# Binding a Glutamate and Its Neighbours on Glycine Cleavage System H Protein

A glutamate stood out at this site on the glycine cleavage system H protein from Actinomycetes. It sat on a strand, on a surface it shared with valines, a leucine and other charged side chains, and both helices of a 64-residue minibinder reached it. All structures and binding effects described here were predicted by a model, so experiments might tell a different story.

Target sequence: MIPEELRYTDEHAWVATKTDVLVRVGVTEYAQQQYGEVAAVRLPEVGDRVEVGAAVGEVDADDTADLYAPVSGEVVAVNDAVAEQADLLNSDPYGEGWLYEVEVDDPDALEALLDADAYQSITAA

Starting binder: SRRKRRIIDDIYDLINWLIYLIKRLIRTIKAGLSPENKKEIAKTYDLIVRAIIQIKDLIKELLQ

The two are predicted to dock like this:
């Protein structure tokens, strides 16, 4: 499943726009399936600076996988529920399994993200 | 309804962000008026105003 209203990276992050500068970030269903059952998630902290393409967290599943920031900005919220219970990521990666929110430095950076069709092409190959 | 639930969720997100922005504004003012802090104060104030306007618009939409 690849929701049409979201934006994506080739590192399998999804981005939901809440405002022109406030975005929510998670991992796609495809990524969750590649990880296997996720046992733990290490999230950034509120107040942290994140830079597009940099590792900002981890997923512990069959192996440890890095989480890469889809945009540059300041972390303004984290999903404490998924940090406490990683099963939310396994069962609902686009909903309750969201990871963190970013106040984006440059709203034009959102235009560089992949739409659903472009992301589907990446996962289909 | 799914539309009303989405609007309510967006309002919650914006209110939480507004609270964060207010705390950031207070913290930055207390840290002093360096050039970096002055820029941060101005940015944060602008975002507070914009968040309030957007919350108002979402509440108005919810009540229709």
């Amino acid at each position: 499943m690849i929701p049409e209203e979201l934006r994506y990276t080739d590192e399998h992050a999804w981005v939901a726009t809440k405002t022109d500068v406030l975005v929510r970030v998670g991992v796609t269903e495809y990524a969750q399936q590649q990880y296997g059952e996720v046992a733990a998630v290490r999230l950034p902290e509120v107040g942290d600076r994140v830079e597009v393409g940099a590792a900002v967290g981890e997923v512990d599943a069959d192996d440890t996988a890095d989480l890469y920031a889809p945009v540059s900005g300041e972390v303004v919220a984290v999903n404490d529920a998924v940090a406490e219970q990683a099963d939310l990521l396994n069962s609902d990666p686009y909903g309750e399994g969201w990871l963190y929110e970013v106040e984006v430095d440059d709203p034009d950076a959102l235009e560089a993200l992949l739409d659903a069709d472009a992301y589907q092409s990446i996962t289909a190959a | 309804s799914r539309r009303k639930r989405r609007i309510i969720d967006d309002i919650y997100d914006l209110i939480n962000w507004l609270i964060y922005l207010i705390k950031r504004l207070i913290r930055t003012i207390k840290a002093g008026l360096s050039p970096e802090n002055k820029k941060e104060i101005a940015k944060t104030y602008d975002l507070i105003v914009r968040a309030i306007i957007q919350i108002k618009d979402l509440i108005k939409e919810l009540l229709q």

That glutamate was the target's Glu103. The strands also supplied the acidic Glu74 and Glu101, the basic Arg24 and the nonpolar Leu22 and Val76, while loops contributed Val46 and the stretch from Lys18 to Val21. The binder had an Arg24 of its own, distinct from the target's. Each mutant was made from the incumbent, the best design up to that point.

## Helix 1 and the strand glutamates

The first mutant combined Y20N, R24K and Q54N. On the binder's helix 1, Tyr20 had rested against the target's Val46, Glu74 and Val76, hydrogen bonding to Glu74, and Arg24 had formed salt bridges with the target's Glu74 and Glu103. On helix 2, Gln54 had leaned on the target's Thr19. Predicted binding was far weaker, and the swaps were dropped. The model could not place the mutant reliably. Asparagine probably offered too little surface to replace the tyrosine ring, although any of the swaps could have contributed.

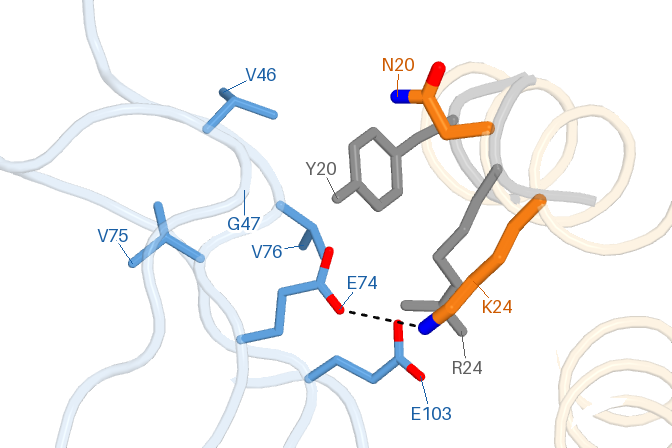
Y20N and R24K are shown near the target's Val46, Glu74, Val76 and Glu103, with old side chains in gray, new ones in orange and target residues in blue. Here and below, any dashes link polar atoms that lie close in one sampled model; the discussion ignores those that don't recur across predictions.

The next mutant carried L14V, R24P and L47F. The binder's Leu14 had grazed the target's Thr19 and Leu22, its Arg24 had bridged the glutamates, and its Leu47, on helix 2, had lain against Glu103. This combination underperformed badly in silico and was set aside, with no dependable binding geometry. Proline lacks both a positive charge and the backbone hydrogen that a helix uses for bonding, which made it a plausible but unproven cause.

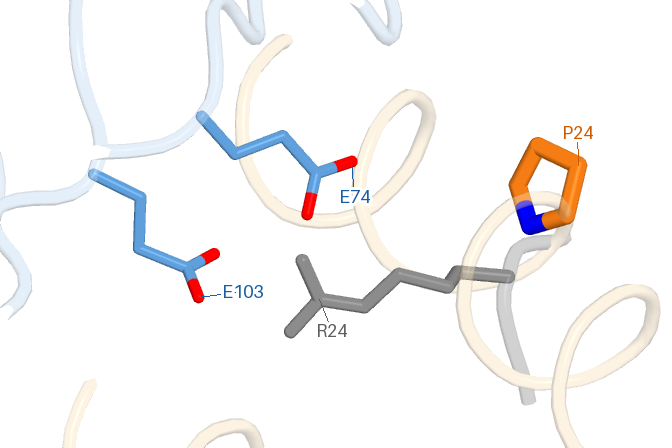
R24P is shown beside the target's Glu74 and Glu103, with the mutant laid onto the earlier design's pose.

R24Q then changed only the binder arginine that had paired with the target's Glu74 and Glu103. By the model, this mutant was far less likely to bind, so arginine stayed. No convincing complex emerged. Glutamine suits a helix and can form hydrogen bonds, but it is shorter and neutral, which suggested that the acidic pair needed arginine's charge, its reach or both.

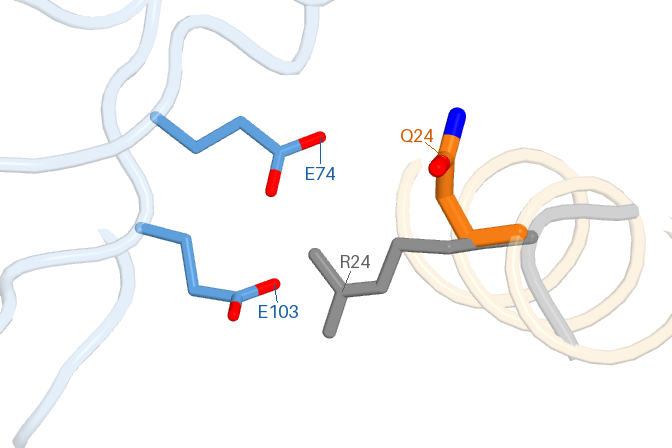
R24Q is overlaid on the earlier design's pose, next to the target's Glu74 and Glu103.

W17E, Y20K and R24N came together on helix 1. The binder's Trp17 had covered the target's Thr19, Val21, Leu22, Val76 and Glu103 and donated a hydrogen bond to that glutamate. Its Tyr20 had met Val46, Glu74 and Val76, and its Arg24 the acidic pair. The mutant was expected to be a much weaker binder and was discarded. Its position on the target was uncertain. Removing the rings and the arginine while placing an acid near Glu103 offered several likely explanations that could not be separated.

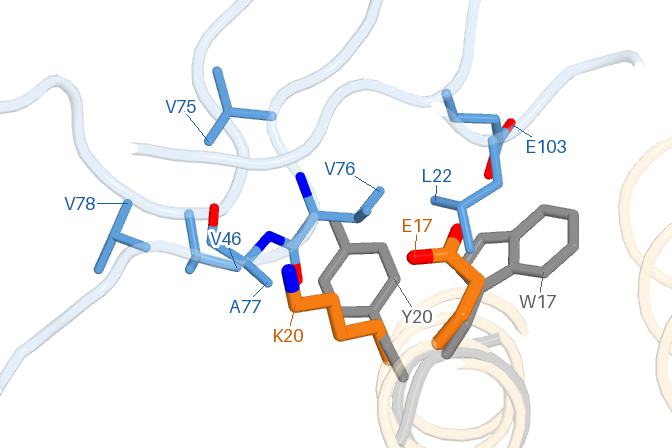
W17E and Y20K are superimposed on the earlier design's pose, near the target's Leu22, Val46, Val76 and Glu103.

L21Y enlarged a helix 1 leucine that had only brushed the target's Glu103. The swap was predicted to be severely damaging, and leucine was retained. The model found no trustworthy arrangement, so contacts could not explain the loss. One possibility was that the ring crowded neighbouring interface residues or disturbed the fit between the helices.

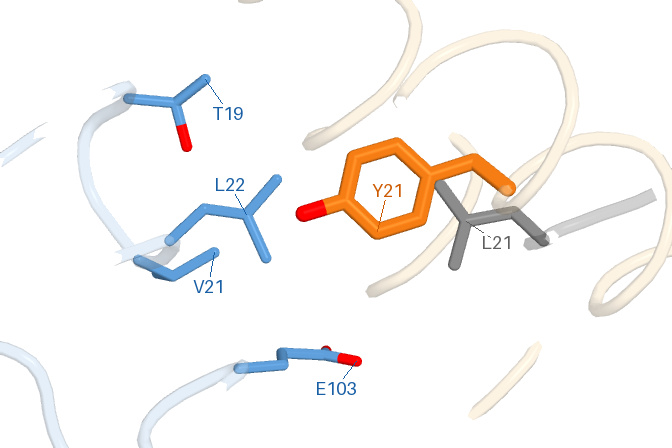
L21Y is shown with the target's Thr19, Val21, Leu22 and Glu103.

## Charged residues around the rim

K43I replaced a helix 2 lysine that had formed a salt bridge with the target's Glu103. Predicted binding was weaker, and the starting design remained the incumbent. Ile43 made no lasting contact with the target. A short, branched hydrocarbon presumably had nothing to offer the glutamate, and no other swap was present to compensate.

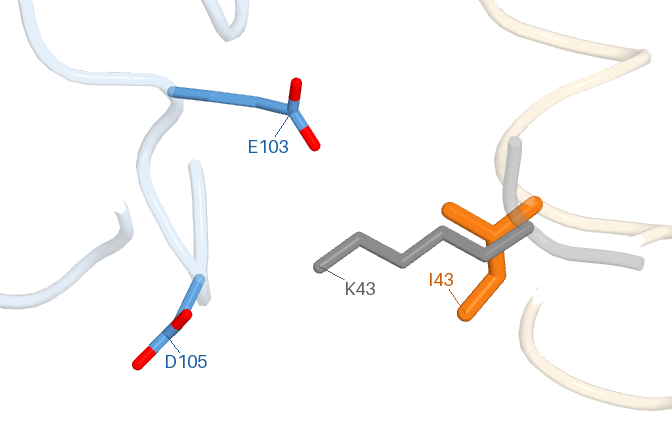
K43I is shown near the target's Glu103 and Asp105.

D13Q and L14A altered adjacent positions on helix 1. The binder's Asp13 had paired with the target's Lys18 and Arg24, despite lying near the like charge of Glu101, and its Leu14 had lightly touched Thr19 and Leu22. The mutant was much less likely to bind, by the model, and went no further. It could not be placed with confidence. Losing the aspartate's salt bridges was a reasonable explanation, though the smaller alanine might also have loosened the binder's own packing.

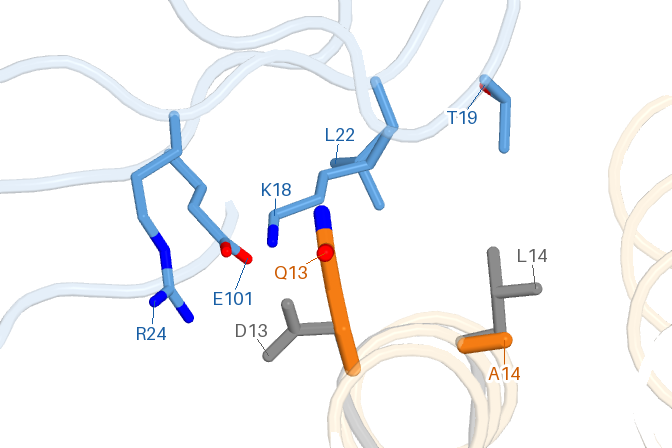
D13Q and L14A are laid onto the earlier design's pose beside the target's Lys18, Thr19, Leu22, Arg24 and Glu101.

Another mutant joined D10T on helix 1 with E40M and K43Y on helix 2. The binder's Asp10 had formed a salt bridge with the target's Lys18, its Glu40 had sat near the similarly charged Glu74, and its Lys43 had paired with Glu103. The set was predicted to be tolerated, with about the same result as the incumbent, and was not adopted. Thr10 only skimmed Lys18, Met40 had no consistent partner, and Tyr43 grazed the target's Glu103 and Val104. Relief of repulsion at position 40 may have offset the lost attractions, or tyrosine may have suited position 43 better than isoleucine did.

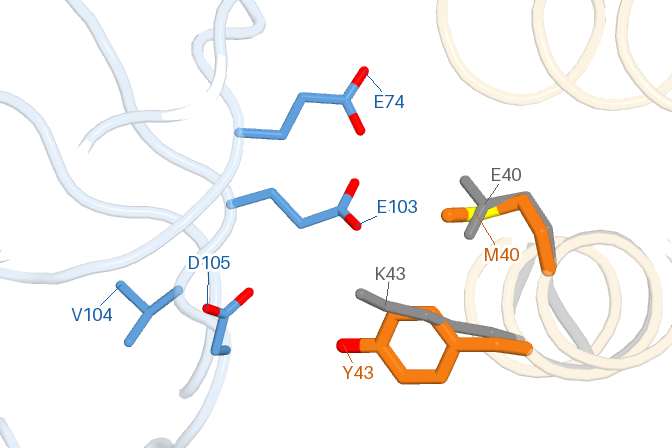
K43Y and E40M are shown with the target's Glu74, Glu103, Val104 and Asp105.

## The central ring and the loop beside it

W17Y arrived with P35A and K38R. The binder's Trp17 had spanned the target's Thr19, Val21, Leu22, Val76 and Glu103, whereas Pro35 and Lys38 on helix 2 had made no regular contact. This mutant outperformed the starting design in silico and became the incumbent, carrying all three swaps forward. Tyr17 gave up Thr19 and Val21 but kept the strand contacts, including the hydrogen bond to Glu103. Ala35 and Arg38 stayed off the interface. The smaller ring may have fitted more comfortably, or alanine may have steadied helix 2, but no single swap could be credited.

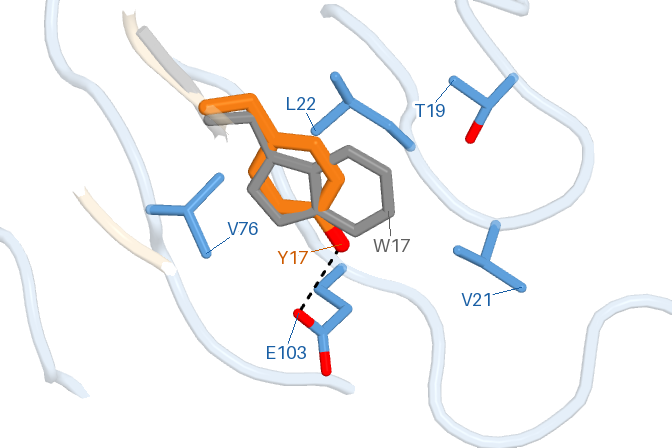
W17Y is shown among the target's Thr19, Val21, Leu22, Val76 and Glu103.

I53K put a charge on helix 2, where isoleucine had had no stable contact with the target. Predicted binding was essentially unchanged, and the incumbent stood. Lys53 found no partner either, which probably explained the indifference.

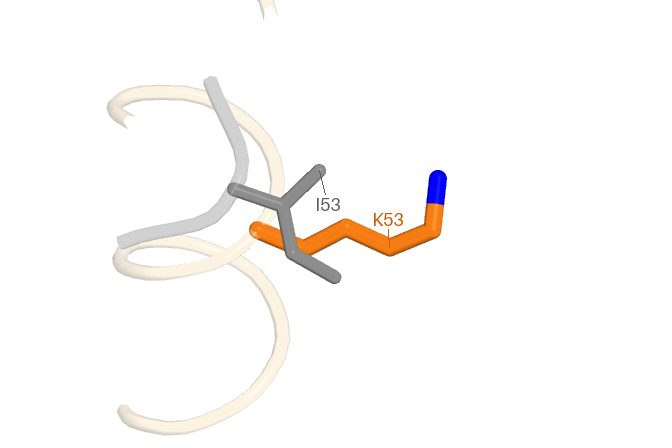
I53K is shown with no target residue close enough to be drawn.

R50K exchanged one positive side chain for another on helix 2, where Arg50 had formed a salt bridge with Asp20 in the target's loop. The mutant was expected to be a stronger binder and took over as the incumbent. Yet Lys50 made only glancing contact with Asp20 in this structure, so the contacts did not account for the gain.

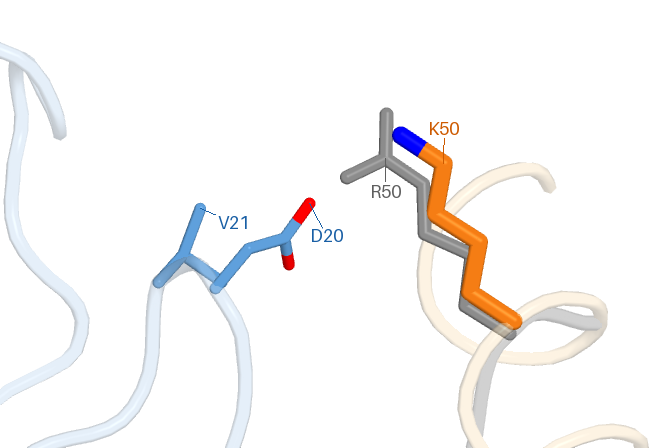
R50K is shown beside the target's Asp20 and Val21.

I53K was then tried with Lys50 in place, again replacing a binder isoleucine that lay clear of the target. It performed about as well as the incumbent in silico and was not kept. As before, the new lysine did not engage the target.

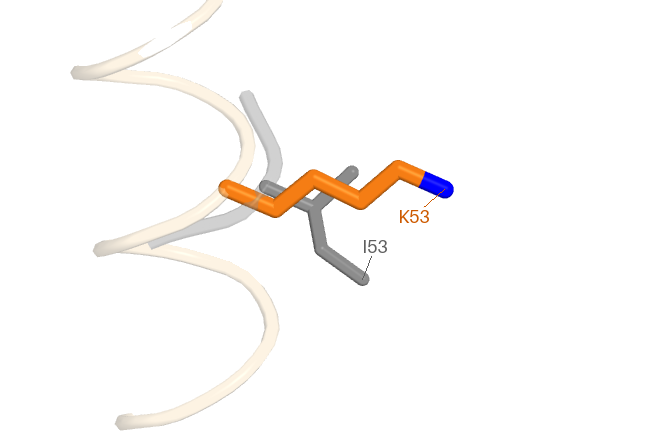
I53K is shown on the binder alone, with no target residue within drawing distance.

Q54N shortened a helix 2 glutamine that, in the incumbent, hydrogen bonded to the backbone of the target's Lys18. By the model, the mutant was about as likely to bind, and glutamine remained. Asn54 lost that bond and just reached the target's Thr19. The bond probably contributed little, as often happens where water can satisfy the same groups.

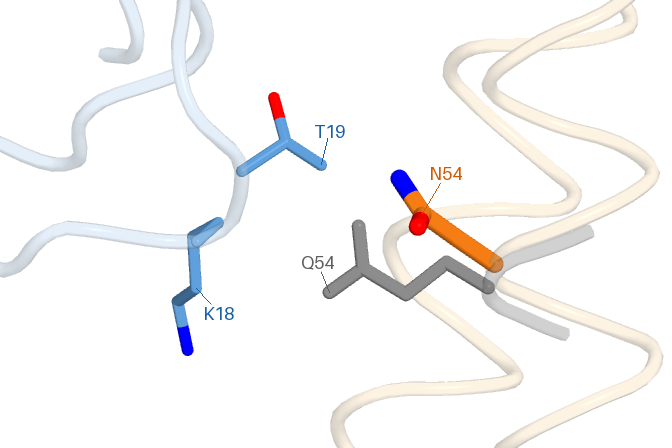
Q54N is shown next to the target's Lys18 and Thr19.

## The basic patch and positions off the interface

D13W placed a large ring on helix 1, where the binder's aspartate had formed salt bridges with the target's Lys18 and Arg24, close to Glu101. The swap was predicted to be highly damaging and was rejected. Trp13 lay against the target's Lys18, Leu22, Arg24 and Glu101, and even hydrogen bonded to Glu101. The added surface apparently could not replace charge pairing, a reading consistent with the earlier mutant that contained D13Q.

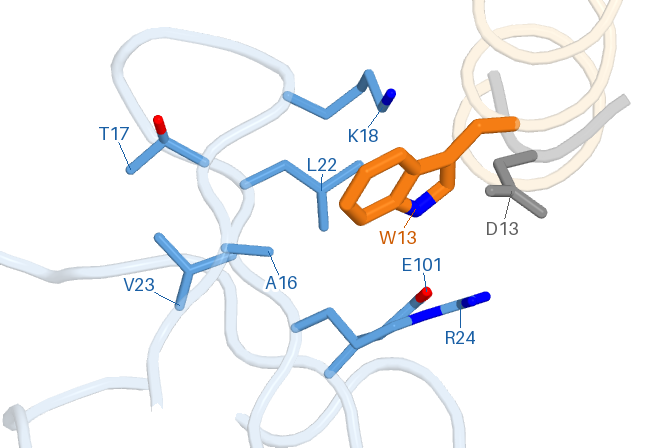
D13W is shown with target residues including Lys18, Leu22, Arg24 and Glu101.

L33M, in the binder's connecting loop, was paired with A51V on helix 2. Neither original residue had made sustained contact with the target. Predicted binding was stronger, and both swaps passed into the new incumbent. Met33 and Val51 also lacked target partners, leaving the gain unexplained by contacts. Either might have improved the binder's internal packing.

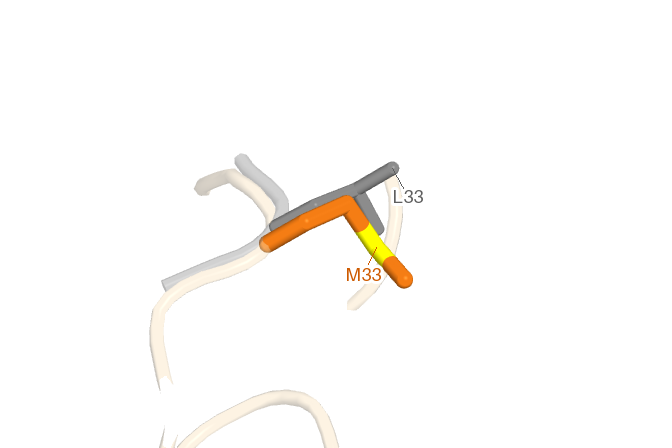
L33M is shown without target residues, as none lay near enough to draw.

## Both helices against the valines and glutamates

Y20R, L21I and L47Y were made together. In the incumbent, the binder's Tyr20 had covered the target's Val46 and Val76 and hydrogen bonded to Glu74, its Leu21 had brushed Glu103, and its Leu47 had rested on Val21 and Glu103. The mutant underperformed by a wide margin in silico, and the incumbent held.

Arg20 formed a salt bridge with Glu74 and still met Val76, but no longer Val46. Ile21 and Tyr47 kept their predecessors' partners. Elsewhere, the binder's Lys50 settled against Asp20 and its Glu40 no longer lay near Glu74, but its Asp13 lost the salt bridge to Lys18 and its Lys43 the one to Glu103. These scattered changes suggested that the binder had shifted, giving up more than the new charge pair supplied.

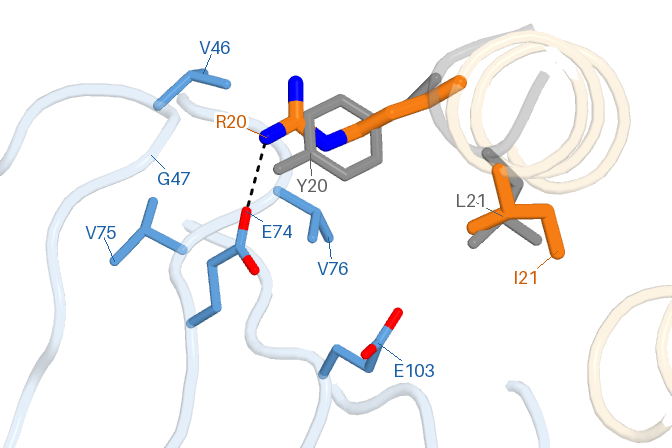
Y20R and L21I are shown near the target's Val46, Glu74, Val76 and Glu103.

L21R, R24Y and L47K redistributed positive charge across the helices. The binder's Leu21 had grazed the target's Glu103, its Arg24 had bridged Glu74 and Glu103, and its Leu47 had contacted Val21 and Glu103. The mutant was expected to be a far weaker binder and was not carried forward. No reliable complex was obtained. Nearby positive charges apparently could not stand in for the arginine, although replacing the leucines with charged residues might itself have disrupted packing.

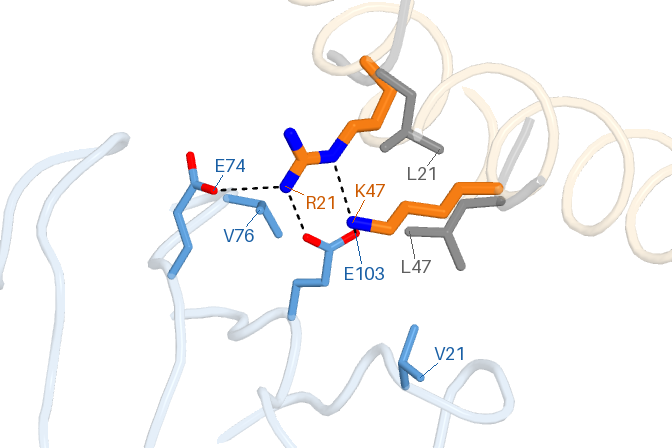
L47K and L21R are shown with the target's Val21, Glu74, Val76 and Glu103.

## The interface as a whole

The best design overall carried W17Y, L33M, P35A, K38R, R50K and A51V. Its predicted binding was far stronger than that of the starting design, and its interface was modelled with confidence.

Final binder: SRRKRRIIDDIYDLINYLIYLIKRLIRTIKAGMSAENRKEIAKTYDLIVKVIIQIKDLIKELLQ

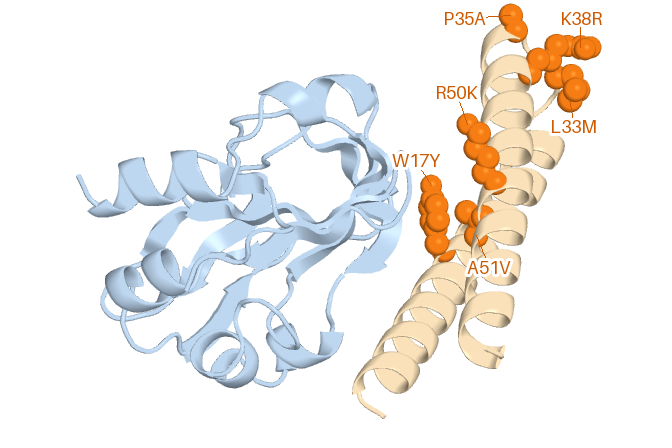
The whole final complex is shown with the target in pale blue, the binder in pale orange and the side chains that differ from the start as orange spheres.

The predictions favored a binder whose helix 1 matched the target's sequence of basic, nonpolar and acidic patches. At one end, Asp13 paired with the target's Lys18 and Arg24. At the other, the binder's Arg24 spanned Glu74 and Glu103. Single swaps supported both choices. Between them, the model favored aromatic side chains able to donate hydrogen bonds: Tyr17 lay over the target's Leu22 and Val76 and bonded to Glu103, while Tyr20 lay over Val46 and Val76 and bonded to Glu74. The evidence for these rings came only from combined swaps.

Around that core, the favored design kept leucines at binder positions 14, 21 and 47, with Lys43 facing the target's Glu103. Lysine was preferred to arginine at position 50, and in the final structure it formed a salt bridge with the target's Asp20. Binder positions 53 and 54 accepted the swaps tried, as did 10, 40 and 43 when changed together, and residues off the interface offered room for predicted gains.

The predictions argued against removing the charge at binder position 13 or 24, putting a bulky ring at 21, or replacing Lys43 with isoleucine alone. Less directly, they also disfavored trading the rings at 17 and 20 for charged or small polar side chains.